Mutating a minibinder against a Bacteroidota lactonase family protein

Target, a lactonase family protein or one domain of it: MHLSADGKFLYASNRGDANNIAIYRVNKTDGKLTIVGFQPVLGKAPRNFSIDPSGKFLLCANQDSNEIVIFKRNKNTGLLTDTGKRIDIPKPVCIKWVKK

Starting binder, 93 residues: MSDLELVRRELERRLPIEEIEVDEEERRIRFRLRSGRRYLLSVARPIIEALDEGEDLDGEGEYIPLALVPEDEEEPPENELGRREVREILRRL

Predicted structure:
């Protein structure tokens, strides 16, 4: 599970045949979750995903598809859009960020 | 200092690295921990280059995305010990 930096959205991956990211809105008062959408990971065996430090993108490591899929994240709706960009890498299992 | 040198220094600072090799052309770093396990780290270009459709990150690509990949085929690929080590690497980075 990953919370957006502003605390408005929560993202949770499903393994196995579902292969999607569930997107929840977080109620600021009571913390209750409301489903707002599902995003197919566009690959197989999502092992990890990460929202970049700016909050504009979400990268998903699809281990069995040998690539990282890059989604653009709408900060207001929490929904994800496929950028069409990929990082080709065999069996990715983790995404981290190093500050320059 | 190159992106790969910066990442190499961060790896050596945070992990119990015994051997490390930087490939600037392929943007990959291979390293072995004192546990004996080997890892491949792909150093992606800053997101600006990866998303060269006019969707820049705020700022000037302050963060470099890294992807960890198990390299050693002789290592048990999905045993519990290997998963714990990967989790610890993630925790330290």

The site centers on the target's last strand, V93 to K99. The binder's fourth strand pairs with it backbone to backbone, while binder helix 2 covers a hydrophobic patch around target F57, I70 and W97. Binder helix 1 reaches target V98 and K100, and helix 3 meets target C94 and K96. All structures and binding changes here are computed, with nothing measured in the lab.

1. I47V is predicted to bind more weakly than the starting design. In helix 2, binder I47 rests against target F57 and W97, and valine, one carbon shorter, may fill that space less well. The variant cannot be placed reliably on the target, so this remains a guess. The start stays as the working design.

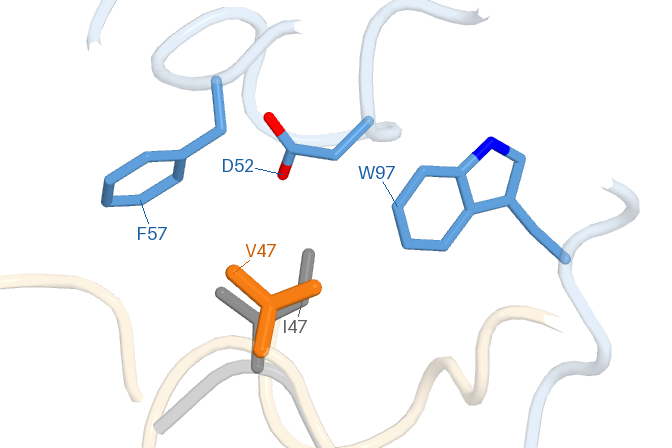
I47V with target D52, F57 and W97, showing the old side chain in gray, the new one in orange and target residues in blue. Only one of the repeated predictions is pictured each time, with dashes for its possible hydrogen bonds; only those that persist from model to model count as bonds in the text.

2. L66I leaves predicted binding essentially unchanged. Either side chain at this strand position lies against target K96 and V98, and the backbone pairing with K96 holds. The two similarly sized hydrophobic residues seem interchangeable here. The mutation is not kept.

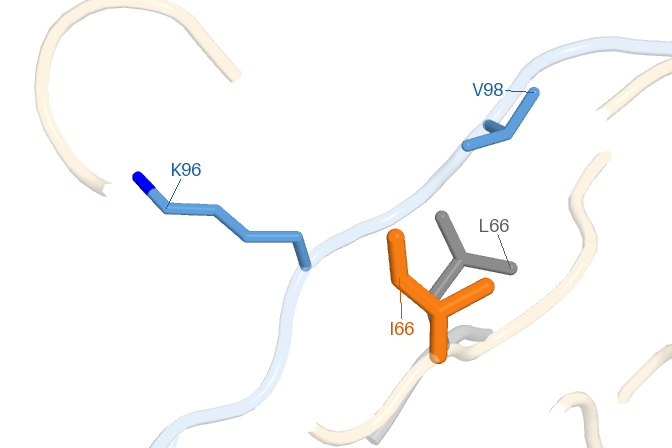
L66I with target K96 and V98.

3. With L93K, predicted binding is about the same. The binder's terminal leucine touches target K96, whereas lysine finds no lasting partner. Binder L90 also loses its hold on target C94 and K96, while binder D52 gains a salt bridge to target K85. These changes may offset each other, and the working design stands.

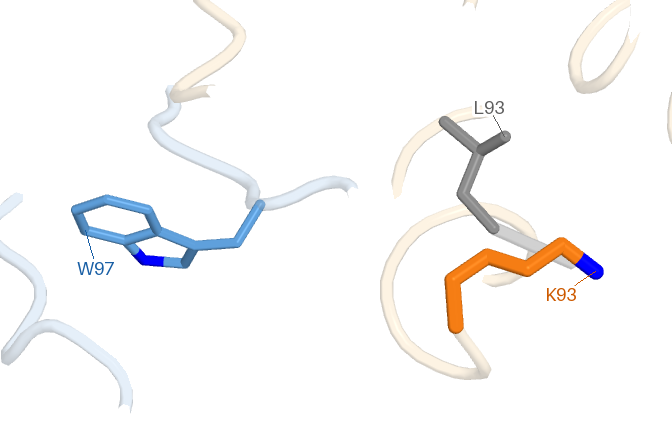
L93K with target W97, the old binder overlaid on the new pose.

4. L66I+L90E is predicted to bind more tightly. Binder I66 keeps the leucine's contacts. In helix 3, binder E90 retains the contact with target C94 and the backbone hydrogen bond to K96, and adds a hydrogen bond to target N48. This variant differs from variant 2 only by L90E, so the new polar contact is the likely reason. Both mutations enter the working design.

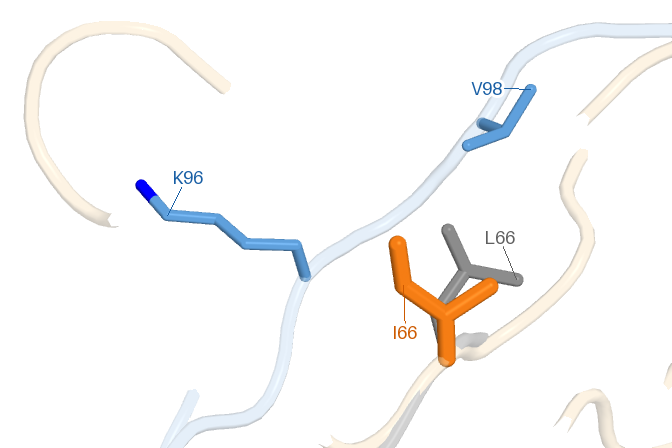
L66I with target K96 and V98.

5. L93K, now on this background, is predicted to bind much more weakly. The terminal residue again lets go of target K96, but this time the binder shifts, and its E90 loses its contacts with target C94 and K96. Similar losses are tolerated in variant 3, so the contacts do not fully explain the difference. Leucine stays.

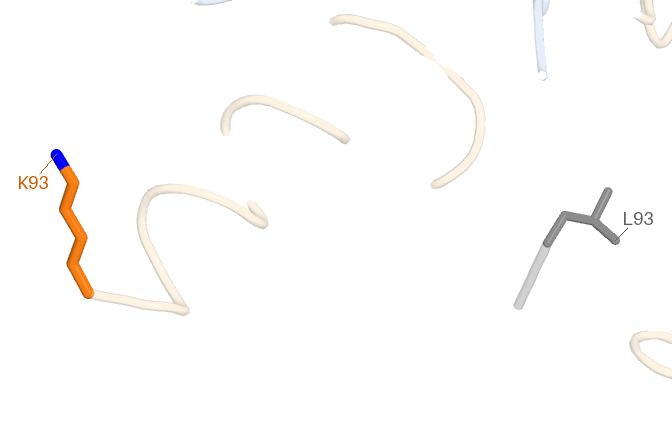
L93K, the old binder overlaid on the new pose, with no target residue near enough to draw.

6. For L68I+E90V, the prediction is much weaker binding. Binder L68 pairs through its backbone with target V93 and C94, which isoleucine only grazes. Binder V90 still touches target C94 but has no polar side chain to bond with N48. Either loss could be responsible, and the pair is dropped.

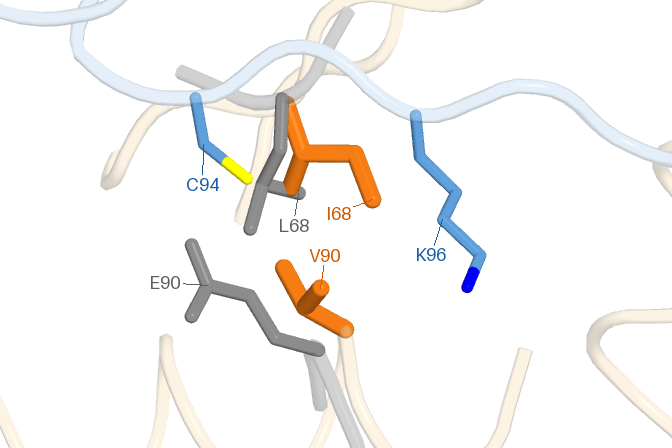
L68I+E90V with target C94 and K96, the old binder overlaid on the new pose.

7. E62D makes no appreciable difference to predicted binding. This loop residue just before the binder's fourth strand forms a backbone hydrogen bond with target K100. Aspartate preserves the bond and the charge, and also leans on the lysine. Side-chain length probably matters little here, and E62 remains.

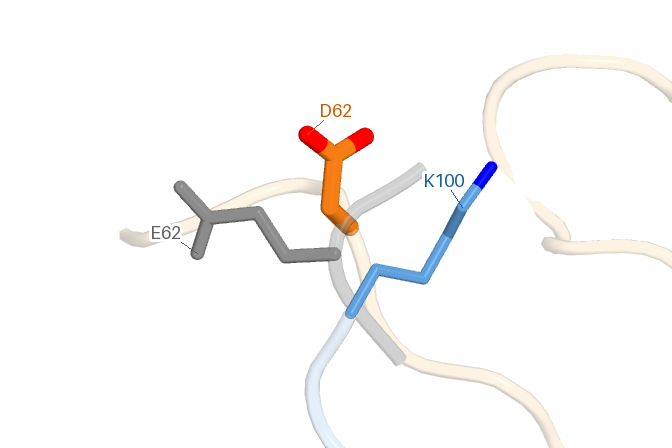
E62D with target K100.

8. P70R is predicted to bind more tightly. At the end of the binder's strand, proline touches only target V93. Arginine keeps that contact, lies along target Q63 and K91, hydrogen bonds to Q63 and pairs with the K91 backbone. Proline has no backbone NH to donate, so replacing it plausibly extends the pairing, while the longer side chain covers more surface. R70 joins the working design.

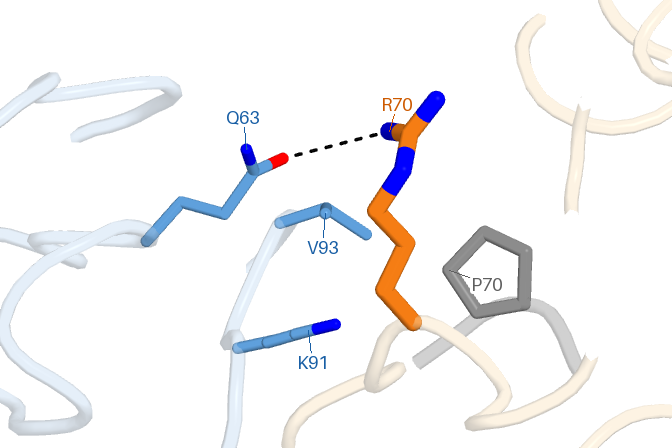
P70R with target Q63, K91 and V93.

9. Y63R gives much weaker predicted binding. On the binder's strand, the tyrosine ring sits against target P53, W97 and K99. Arginine settles on none of them, and the binder moves. A flexible, positive side chain is probably a poor substitute for a flat ring beside a proline, a tryptophan and a lysine. Y63 is retained.

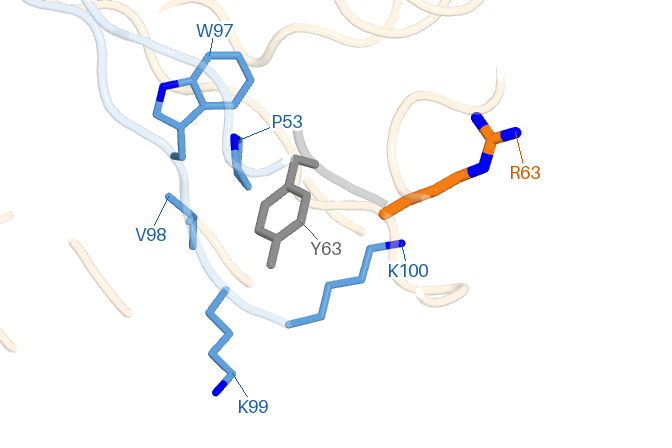
Y63R with target P53, W97, V98, K99 and K100.

10. The V69S variant is predicted to bind more tightly. Binder V69 rests on target I89, whereas serine hydrogen bonds to the backbone of target P90. The pose also shifts: binder I47 and A50 meet target I87, binder E53 forms a salt bridge with target K85, and helix 1 leaves target V98. The gain may come from the new bond, the repositioning or both. S69 is carried forward.

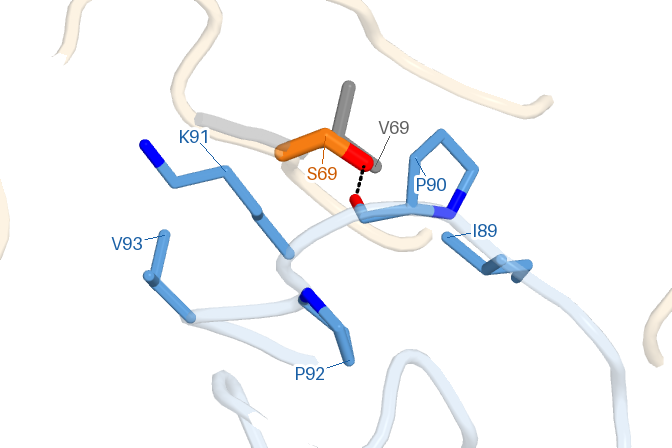
V69S with target I89, P90, K91, P92 and V93.

11. L68A is predicted to bind much more weakly. The binder's backbone still pairs with target V93 and C94, but alanine is too short to lie against them as leucine does. Strand pairing apparently needs side-chain packing to support it here, so L68 stays.

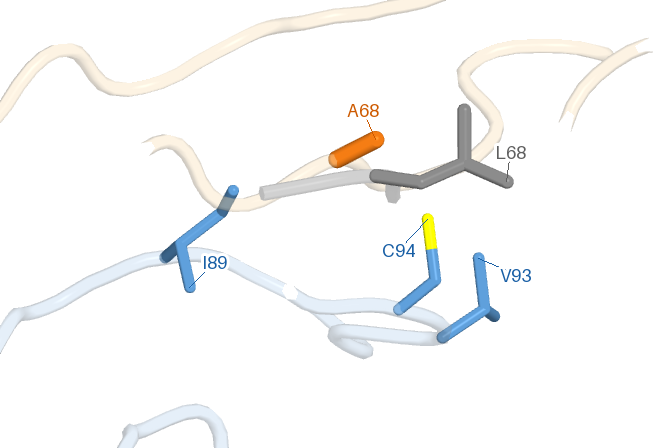
L68A with target I89, V93 and C94.

12. Predicted binding is much weaker with I47M+S69W. Binder M47 keeps the contact with target I87 and reaches L59. Binder W69 covers target I89 and P90 but gives up the serine's hydrogen bond, and neighboring R70 no longer pairs with target K91. The bulky ring may disturb this end of the strand, though the methionine could also be at fault. Neither is kept.

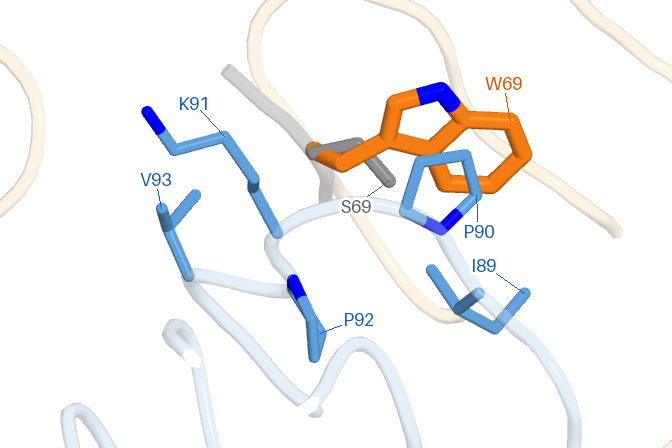
S69W with target I89, P90, K91, P92 and V93.

13. I47Y+Y63W is also predicted to bind much more weakly. Binder Y47 still touches target I87, and binder W63 adds target V98 to the tyrosine's partners. However, binder A50, E53 and R70 lose their links to target I87, K85 and K91, respectively. The larger rings may unsettle the fit, but their effects cannot be separated. The working design is unchanged.

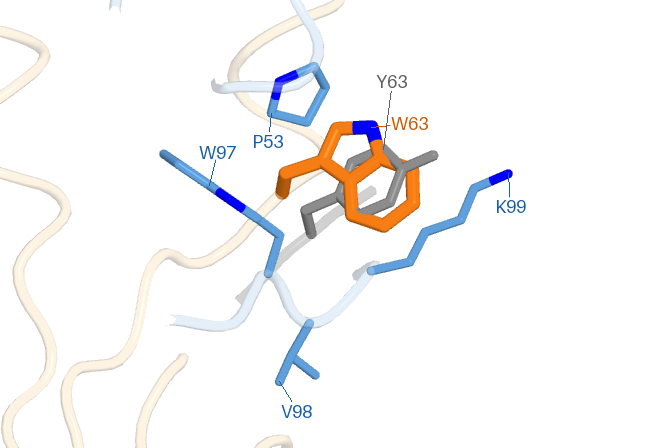
Y63W with target P53, W97, V98 and K99.

14. With P65H, the binder is predicted to bind much more weakly. Proline in the middle of the interface touches target W97, and histidine reaches L59 and I95 as well. Meanwhile, binder A50 leaves target I87 and the salt bridge to target K85 breaks. A larger, polar ring probably suits this hydrophobic spot poorly despite touching more of it. P65 remains.

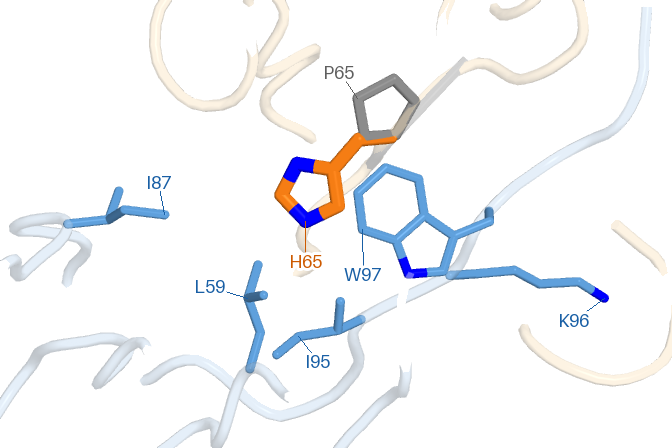
P65H with target L59, I87, I95, K96 and W97.

15. I64Q leads to much weaker predicted binding. Like isoleucine, glutamine pairs with the target V98 backbone and touches K100, so its own contacts do not explain the drop. Binder D3 does lose its salt bridge to target K100, and the strand may prefer a hydrophobic, beta-branched residue here. The mutation is discarded.

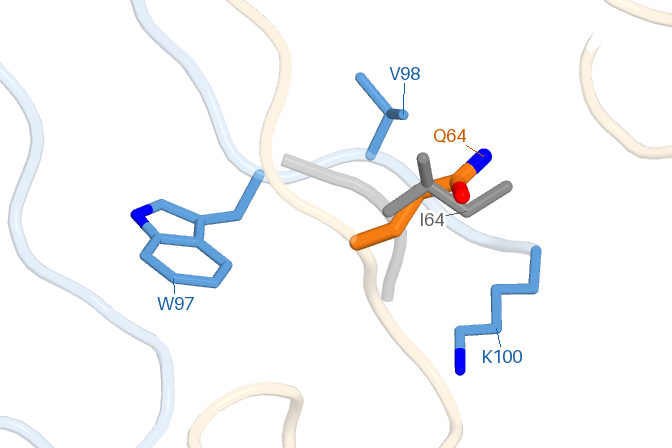
I64Q with target W97, V98 and K100.

16. Y63R, repeated with S69 in place, is again predicted to bind much more weakly. Arginine now reaches target P53 and W97 but misses K99, and the binder's contacts with target K85 and through A50 with I87 are lost. Failing on both backgrounds suggests that arginine cannot stand in for the ring, so tyrosine stays.

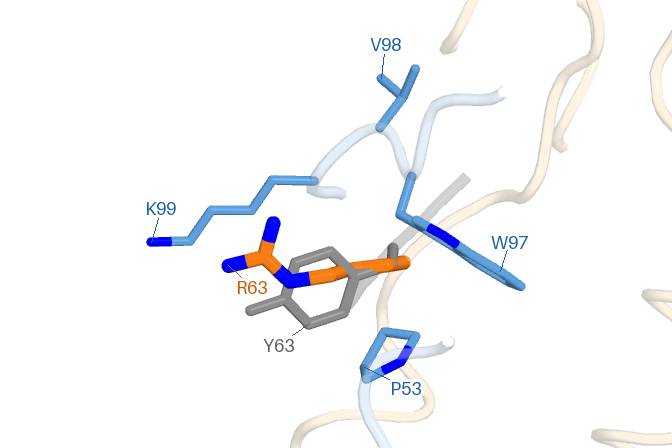
Y63R with target P53, W97, V98 and K99.

17. I64L+L93Q is predicted to bind much more weakly. Binder L64 keeps the backbone bond to target V98 but no longer lies against K100. Binder L93 only brushes target K96 by now, and glutamine makes no stable contact. Both positions have been sensitive before, so neither can be singled out, and the pair is dropped.

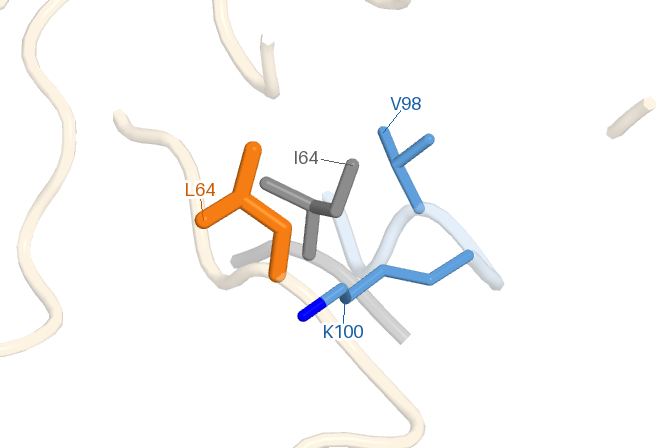
I64L with target V98 and K100.

The best design overall is variant 10, carrying L66I+V69S+P70R+L90E. It is predicted to bind much more tightly than the start, with a confidently modelled interface.

Final binder: MSDLELVRRELERRLPIEEIEVDEEERRIRFRLRSGRRYLLSVARPIIEALDEGEDLDGEGEYIPIALSREDEEEPPENELGRREVREIERRL

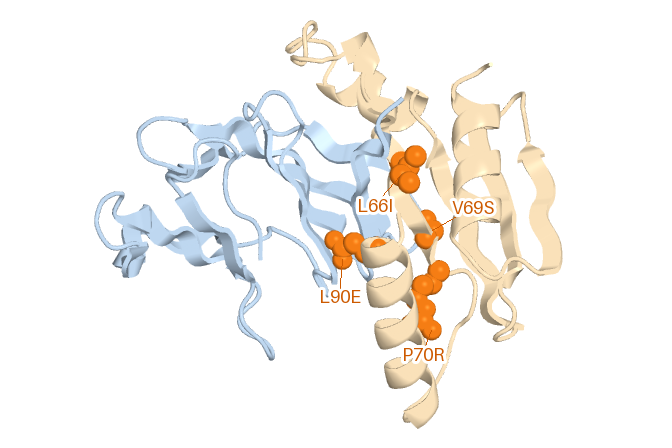
The final complex, with the target in pale blue, the binder in pale orange and side chains that differ from the start as orange spheres.

The predictions favor a binder strand that pairs with the target from K91 to K100 and backs this up with well-fitted side chains. On the binder, that means tyrosine at 63 against target P53, W97 and K99, isoleucine at 64, compact proline at 65 and leucine at 68 over target V93 and C94. Position 66 accepts leucine or isoleucine, and 62 either acidic residue.

Around this core, they favor polar residues with a partner in reach: serine at 69 for the target P90 backbone, arginine at 70, whose backbone pairs with target K91, and glutamate at 90 for target N48. Helix 2 supplies hydrophobic cover for target F57, I70 and I87, with isoleucine the best residue tried at binder position 47.

They argue against shortening binder residues 47 or 68, and against arginine at 63, glutamine at 64, histidine at 65 or, once E90 is present, lysine at 93. Bulkier residues at 47, 63 and 69 also fare badly, though only paired mutations test them. Touching more of this target does not by itself improve predicted binding.